# Mutations at the interface of a nanobody designed against yeast uS19

The starting design is a 115-residue nanobody modelled against helices and adjoining loops of uS19, a small ribosomal subunit protein from Saccharomyces cerevisiae.

Target sequence: SQAVNAKKRVFKTHSYRGVDLEKLLEMSTEDFVKLAPARVRRRFARGMTSKPAGFMKKLRAAKLAAPENEKPAPVRTHMRNMIIVPEMIGSVVGIYNGKAFNQVEIRPEMLGHYLGEFSITYTPVRHGRAGATTSRFIPLK

Starting design: QLQLVESGGGLVQAGGSMRLSCAASRNIGNDIMGWHRQAPGKQRELVAKIYSDLPMYADSVKGRFTISRDNTKNTVYLQMNSLKVEDTAVYYCAANRHGSRDIYWGQGTQVTVSS

Computed backbone of the complex, before any changes:
């Protein structure tokens, strides 16, 4: 029930690796990376390059320009392999999928994932060609 | 919770300068920090905001006011130069954590600019 919090002592959708959302929002990217799995830590070991840094600056500018009661303006990017960090929560991102930019509001449960996971890659496979190509989905499973 | 304490206000002659400080009770590195002001009989208005290293200013104060922050002291500053009588107001520090819609306010500090 929404009104009873006694049975929901841990809000799983608002935590990342044992740290709740309130603390996550206070973290720097550096502190978040220390909390993250090894693949994320290795990705950040060389620091942020100019492309990710420029993207982050645009996200900050969009948040700064937005009125307090409105979502920030979308920021488009091709960087599907960008790791979602706490600073990005609340931003609106247009994520390229090979054809179009899919607009996504960054939510806490997305932390540590790649941007591209939230914008499915465009696959120009014609519907109606029964069994002609290998499908990623087996319909009768 | 976040507590914000402003200081540095007072009386200043037109054309003068003044620096306001806002001390925060926790790390503010991921917050949008701002200064607002409210003159008697008027609505509270935005003066300046800063997020990370990006400042933004109301048109009425551009070129005269500078917002800055010192994250090692959890403090935000408003340097006010070329003050005008119209700048007379109570100045409030505000914080908005970027993933939250809640705004935290300080108690305010009076700035009075005499001609």
């Amino acid at each position: 029930s929404q009104a009873v919090n006694a049975k929901k002592r841990v809000f799983k959708t608002h935590s990342y690796r044992g740290v709740d959302l309130e603390k996550l929002l206070e973290m720097s990217t550096e502190d978040f990376v220390k909390l993250a799995p090894a693949r994320v830590r290795r990705r950040f070991a060389r620091g942020m390059t100019s492309k990710p840094a420029g993207f982050m600056k645009k996200l900050r500018a969009a948040k700064l320009a937005a009125p307090e009661n409105e979502k920030p303006a979308p920021v488009r990017t091709h960087m599907r392999n960008m790791i979602i960090v706490p600073e990005m929560i609340g931003s609106v991102v247009g994520i390229y999928n090979g054809k179009a930019f899919n607009q996504v509001e960054i939510r806490p449960e997305m932390l540590g994932h790649y941007l591209g996971e939230f914008s499915i890659t465009y696959t120009p496979v014609r519907h109606g060609r029964a069994g002609a190509t290998t499908s990623r989905f087996i319909p009768l499973k | 919770q976040l507590q914000l304490v402003e200081s540095g206000g007072g009386l200043v002659q037109a054309g003068g300068s003044m620096r306001l400080s806002c001390a925060a009770s926790r790390n503010i590195g991921n917050d949008i920090m701002g200064w607002h002001r409210q003159a008697p009989g008027k609505q509270r208005e935005l003066v300046a905001k800063i997020y990370s290293d990006l400042p933004m200013y109301a048109d009425s104060v551009k070129g005269r006011f500078t917002i800055s922050r010192d994250n090692t002291k959890n403090t935000v500053y408003l340097q006010m130069n070329s003050l005008k009588v119209e700048d007379t107001a109570v100045y409030y520090c505000a914080a908005n954590r970027h993933g939250s819609r809640d705004i935290y306010w300080g108690q305010g500090t009076q700035v009075t600019v005499s001609s």

Residues are numbered sequentially along each chain, not by an antibody scheme. The binder's CDR1 meets target residues L25 to M27 and K63, while CDR2 lies along the target helix from R60 to A65. CDR3 reaches target L25, E26, E68, P86 and E87. All structures and outcomes described here come from computation, and none from experiment.

Trial 1. I103L changes a CDR3 isoleucine that rests against target E68. The mutation is predicted to leave the binder neither more nor less potent than the starting design. Leucine keeps the contact, suggesting that side-chain branching matters little here. The starting design is retained.

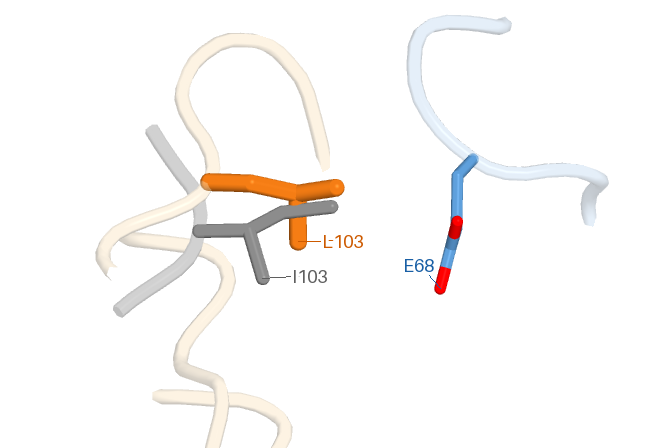
I103L beside target E68, with the old side chain gray, the new one orange and target residues blue. In every panel, a dashed line is a polar contact in that particular model; a bond that most other predictions lack is treated as absent in the text.

Trial 2. H98N replaces a CDR3 histidine that hydrogen-bonds to the backbone of target P86 and touches target E87. Computed binding is about level with the best design so far, and histidine stays. Asparagine preserves the P86 bond and adds others to target K63 and the backbone of E87 and I89. It appears to be an adequate polar substitute, although the extra bonds bring no evident gain.

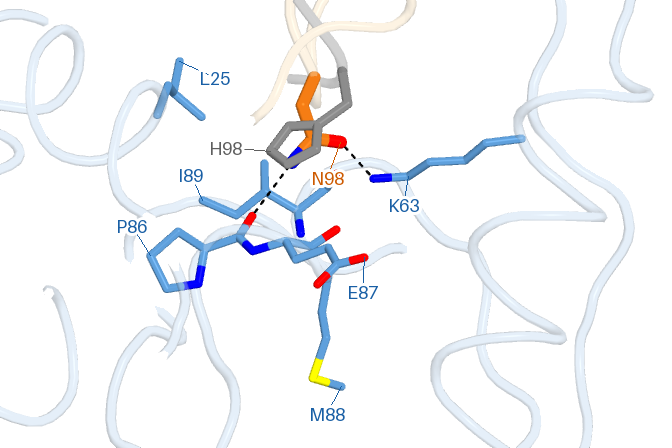
H98N with target L25, K63 and P86 to I89.

Trial 3. S52Y puts tyrosine in place of a CDR2 serine that only grazes target R60. The mutation is predicted to benefit binding and is carried forward. Tyrosine lies against both R60 and E87 of the target, probably covering surface that serine is too short to reach.

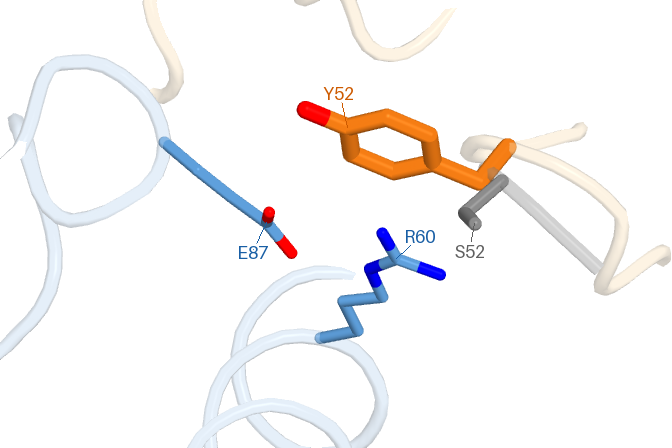
S52Y with target R60 and E87.

Trial 4. R97K alters a CDR3 arginine that, in the best design so far, forms a salt bridge with target E22. It renders the binder more potent in the prediction and is kept. Lysine makes the same bridge, while binder I32 gains contact with target L64 and hydrogen bonds to target A66 and E68 disappear. These contacts do not readily explain the gain.

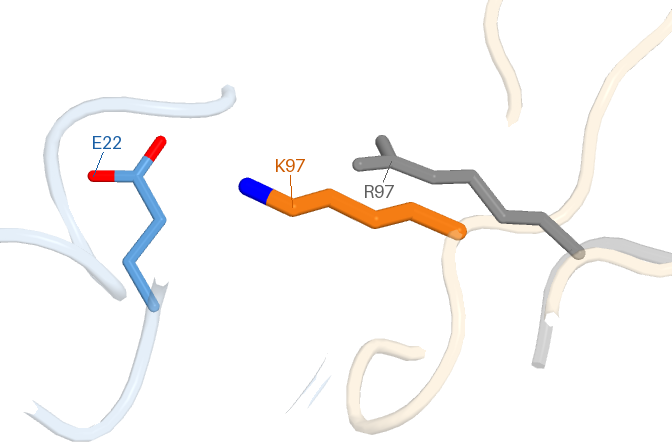
R97K beside target E22.

Trial 5. Y52E exchanges the tyrosine lying against target R60 and E87 for glutamate. Predicted binding falls far below the best design so far, so tyrosine stays. Glutamate still touches R60 but brings its negative charge close to E87. Repulsion, together with loss of the ring, is the likely cost.

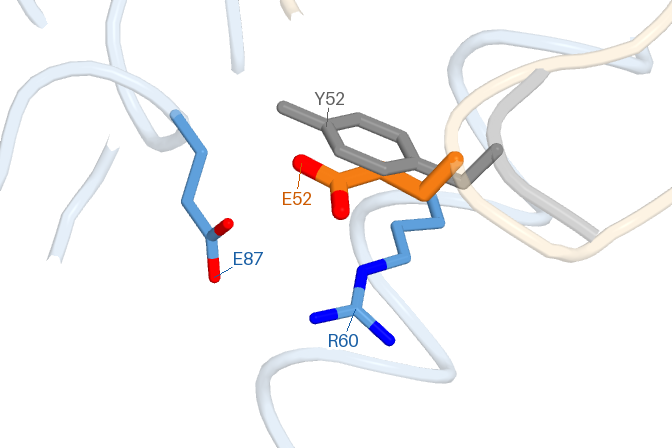
Y52E with target R60 and E87.

Trial 6. I103K introduces a positive charge where isoleucine touches target E68. The mutation is expected to be neutral for binding and is not adopted. Lysine forms a salt bridge with E68, but the bridge between binder K97 and target E22 is lost, which may offset it.

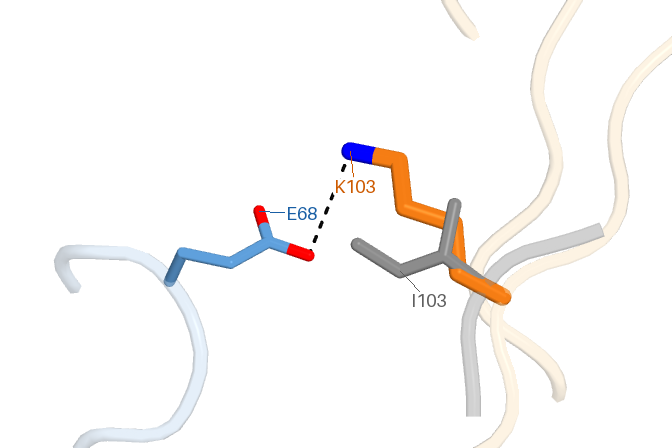
I103K beside target E68.

Trial 7. Y52Q substitutes an uncharged amide for the ring that meets target R60 and E87. The binder is predicted to become less potent, and tyrosine is retained. Glutamine touches both residues and hydrogen-bonds to E87. A flexible polar chain thus seems a poor replacement for a broad aromatic face, even without charge repulsion.

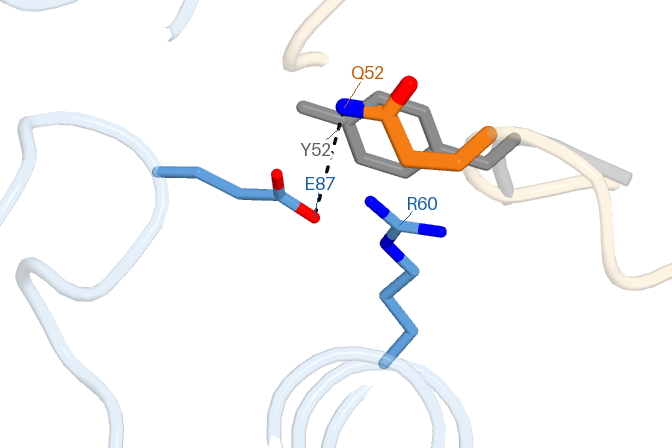
Y52Q with target R60 and E87.

Trial 8. M56E replaces a CDR2 methionine in contact with target L64 and A65. Modelled binding is essentially flat, and methionine stays. Glutamate keeps L64 but loses A65, while salt bridges rearrange around target E22 and E26. Either the A65 contact contributes little or those shifts compensate for it.

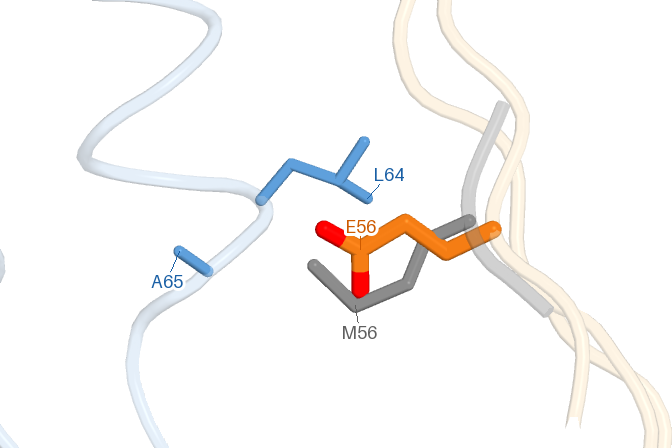
M56E with target L64 and A65.

Trial 9. Y52F removes the hydroxyl from the tyrosine set against target R60 and E87. The mutation is predicted to be slightly beneficial for binding and is carried forward alongside R97K. Phenylalanine maintains both contacts, which suggests that the ring is the useful part and the hydroxyl is dispensable.

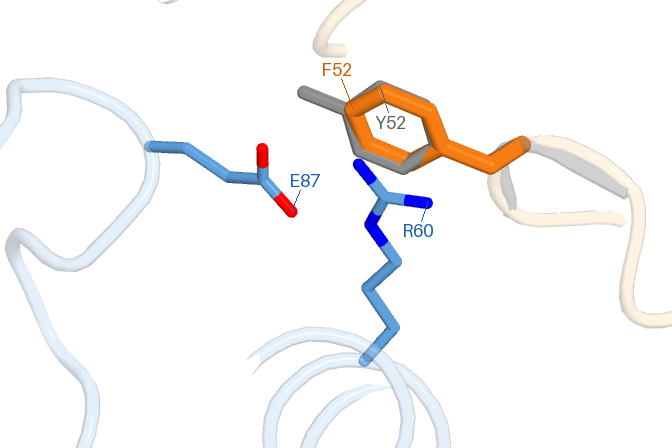
Y52F with target R60 and E87.

Trial 10. H98F changes the histidine that now sits among target L25, E87 and I89 and bonds to the P86 backbone. It renders the binder far less potent in the model and is discarded. Phenylalanine touches target L25, K63, P86 and E87, but its side chain cannot donate a hydrogen bond. Nonpolar contact apparently does not make up for that loss.

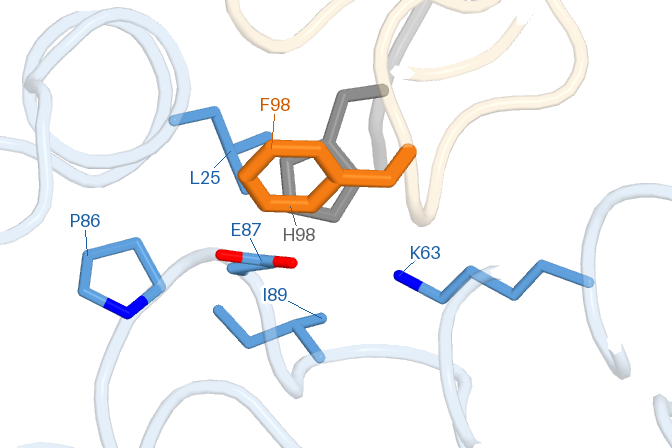
H98F with target L25, K63, P86, E87 and I89.

Trial 11. F52D places aspartate where phenylalanine spans target R60 and E87. Computed binding drops sharply against the best design so far, and phenylalanine remains. Aspartate only brushes R60 and no longer contacts E87. The short acid probably gives up the ring's packing without securing a salt bridge to the arginine in return.

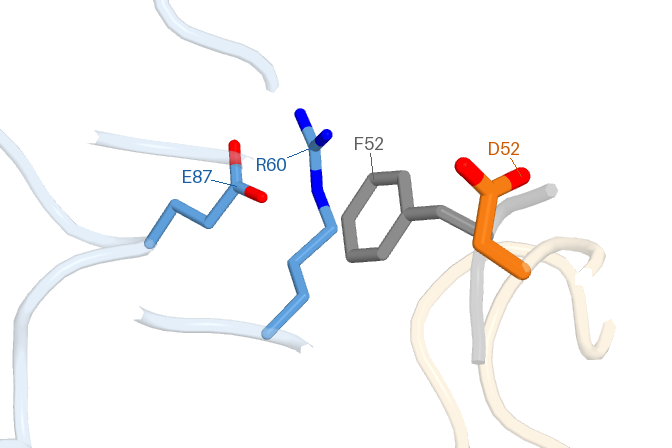
F52D with target R60 and E87.

Trial 12. P55L alters a CDR2 proline that has only marginal contact with target L64. The predicted effect on binding is neutral, and proline is kept. Leucine makes similarly little contact, consistent with a position at the margin of the interface.

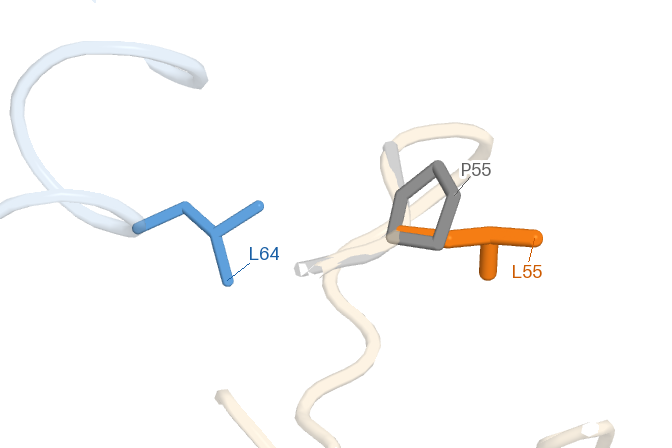
P55L beside target L64.

Trial 13. F52S restores the original serine in place of the phenylalanine against target R60 and E87. The binder is expected to be less potent, so the reversion is dropped. Serine contacts R60 alone, supporting the inference that a ring across both residues is valuable.

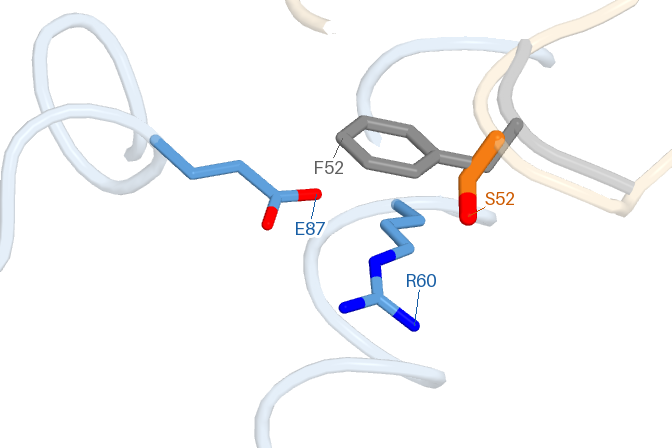
F52S with target R60 and E87.

Trial 14. K97R returns arginine to the position where lysine pairs with target E22. Predicted binding is far lower than for the best design so far, and lysine stays. Arginine loses that bridge, lying instead against target L25 and E26 and bonding to the L25 backbone. Binder L54 also loses contact with target R60 and A61. The bulkier group may shift how the binder sits, although the lost bridge cannot be the whole explanation, since arginine had it before trial 4.

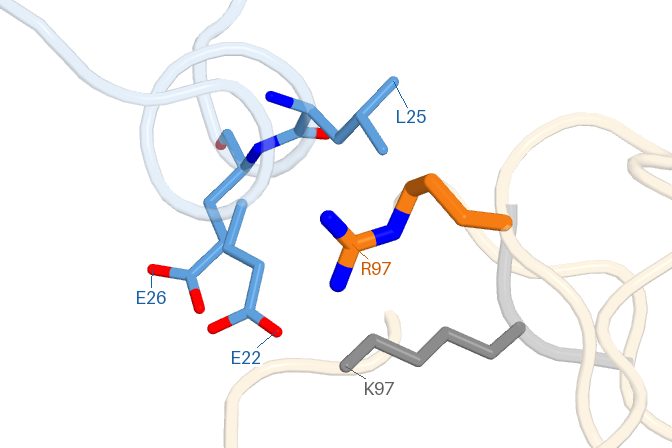
K97R with target E22, L25 and E26.

Trial 15. H98M puts a flexible, nonpolar chain in place of the histidine that bonds to the target P86 backbone and touches L25, E87 and I89. The mutation is predicted to be detrimental to binding and is not kept. Methionine meets target K63 and E87 but lacks the backbone bond, again suggesting a need for a polar group.

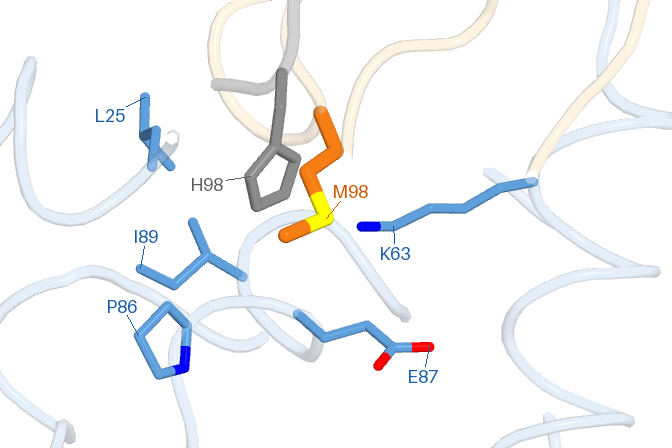
H98M with target L25, K63, P86, E87 and I89.

Trial 16. I32M lengthens a CDR1 side chain that leans on target L64. It leaves the binder's modelled potency about the same, and isoleucine remains. Methionine reaches target K63 as well as L64, so either hydrophobic residue appears to serve.

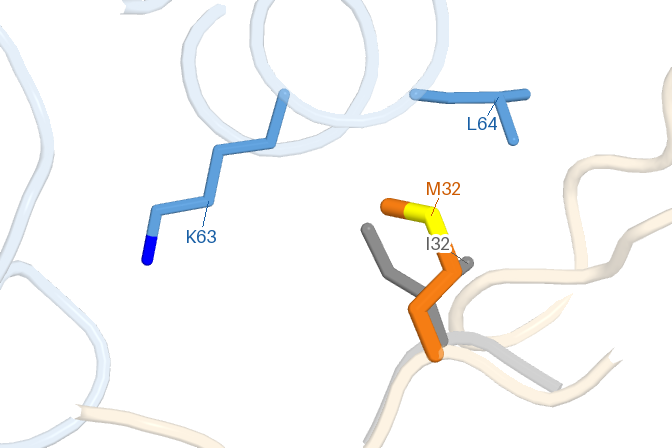
I32M with target K63 and L64.

Trial 17. N30E replaces a CDR1 asparagine that hydrogen-bonds to the backbone of target L25 and M27. Computed binding is slightly down, and asparagine is retained. Glutamate lies along target E26, M27 and S28 without those bonds, and approaches the like charge of target E87. The new contacts may partly cushion both penalties.

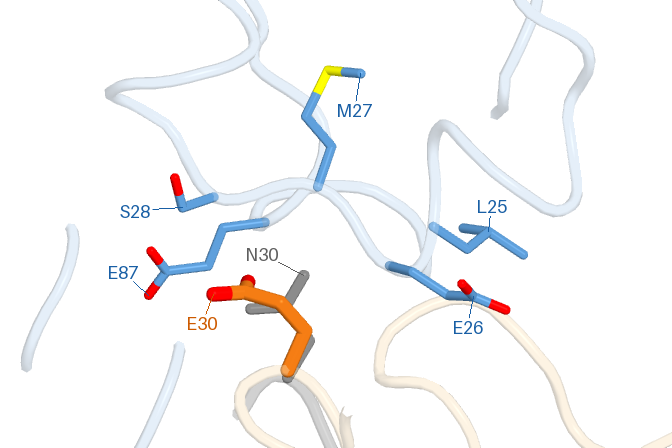
N30E with target L25 to S28 and E87.

Trial 18. H98V introduces a short, branched side chain where histidine contacts target L25, E87 and I89 and bonds to the P86 backbone. The mutation is expected to be strongly detrimental to binding, and histidine stays. Valine retains only the I89 contact, probably because it lacks both the reach and the hydrogen-bond donor of histidine.

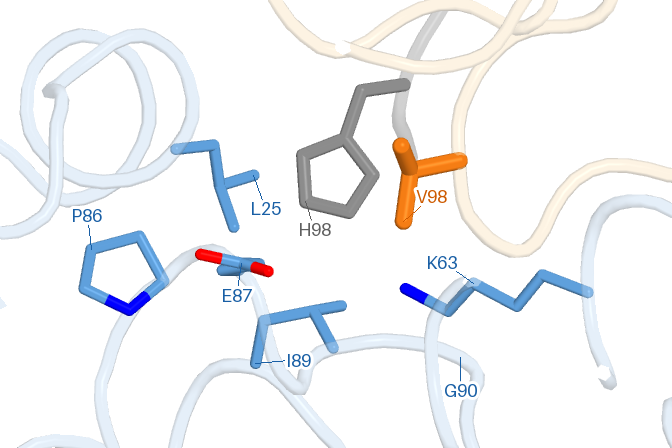
H98V with target L25, K63, P86, E87, I89 and G90.

Trial 19. G29R adds a long, basic side chain at a CDR1 glycine with no consistent target contact. It is predicted to render the binder more potent and is kept. Arginine hydrogen-bonds to the backbone of target E26 and rests against target S28, while binder R26 gains contact with E26. The improvement plausibly comes from extending the interface through a previously unused position.

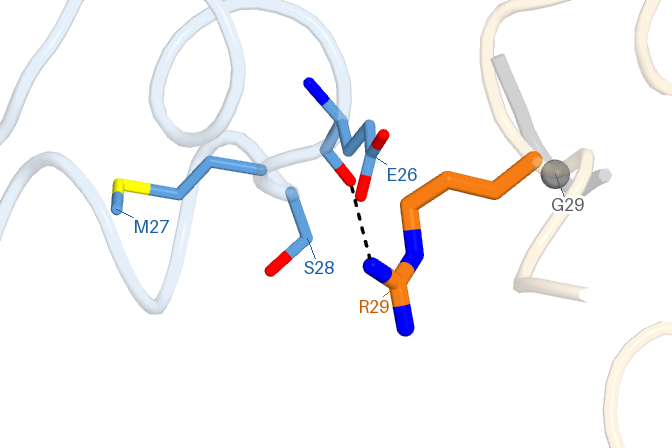
G29R with target E26, M27 and S28.

The best design overall carries G29R, S52F and R97K. Its predicted binding is far better than that of the starting design, and its interface is modelled with confidence.

Final design: QLQLVESGGGLVQAGGSMRLSCAASRNIRNDIMGWHRQAPGKQRELVAKIYFDLPMYADSVKGRFTISRDNTKNTVYLQMNSLKVEDTAVYYCAANKHGSRDIYWGQGTQVTVSS

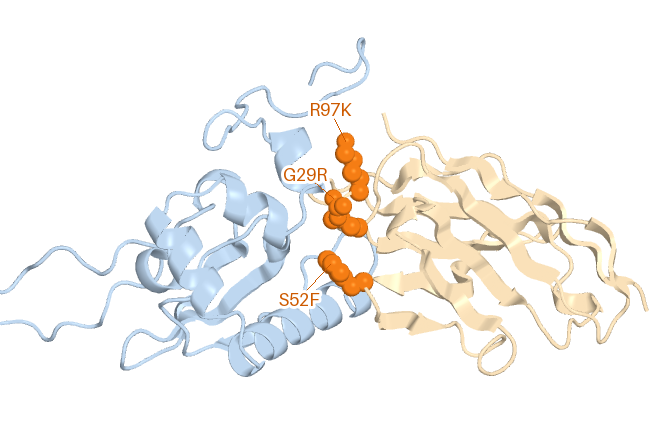
The final complex, with the target pale blue, the binder pale orange and side chains that differ from the start as orange spheres.

Against this target, the predictions favor an aromatic ring at binder position 52, across target R60 and E87, with phenylalanine slightly ahead of tyrosine. At binder position 98 they favor histidine or asparagine, either of which can hydrogen-bond to the target P86 backbone. In CDR1, arginine at 29 and asparagine at 30 engage the target backbone from L25 to M27. Lysine is preferred to arginine at binder position 97, although the reason is uncertain and its bridge to target E22 is not evident in the final model.

Binder I32, K49, Y51, L54 and M56 cover the target helix from R60 to A65, but K49, Y51 and L54 are not varied, so their preferences remain unknown. Binder positions 32, 55, 56 and 103 tolerate the substitutions tried without benefiting from them. The predictions argue most strongly against acids at binder position 52 and nonpolar residues at 98. They also disfavor serine or glutamine at 52 and, mildly, glutamate at 30. An added hydrogen bond or salt bridge does not by itself ensure better predicted binding.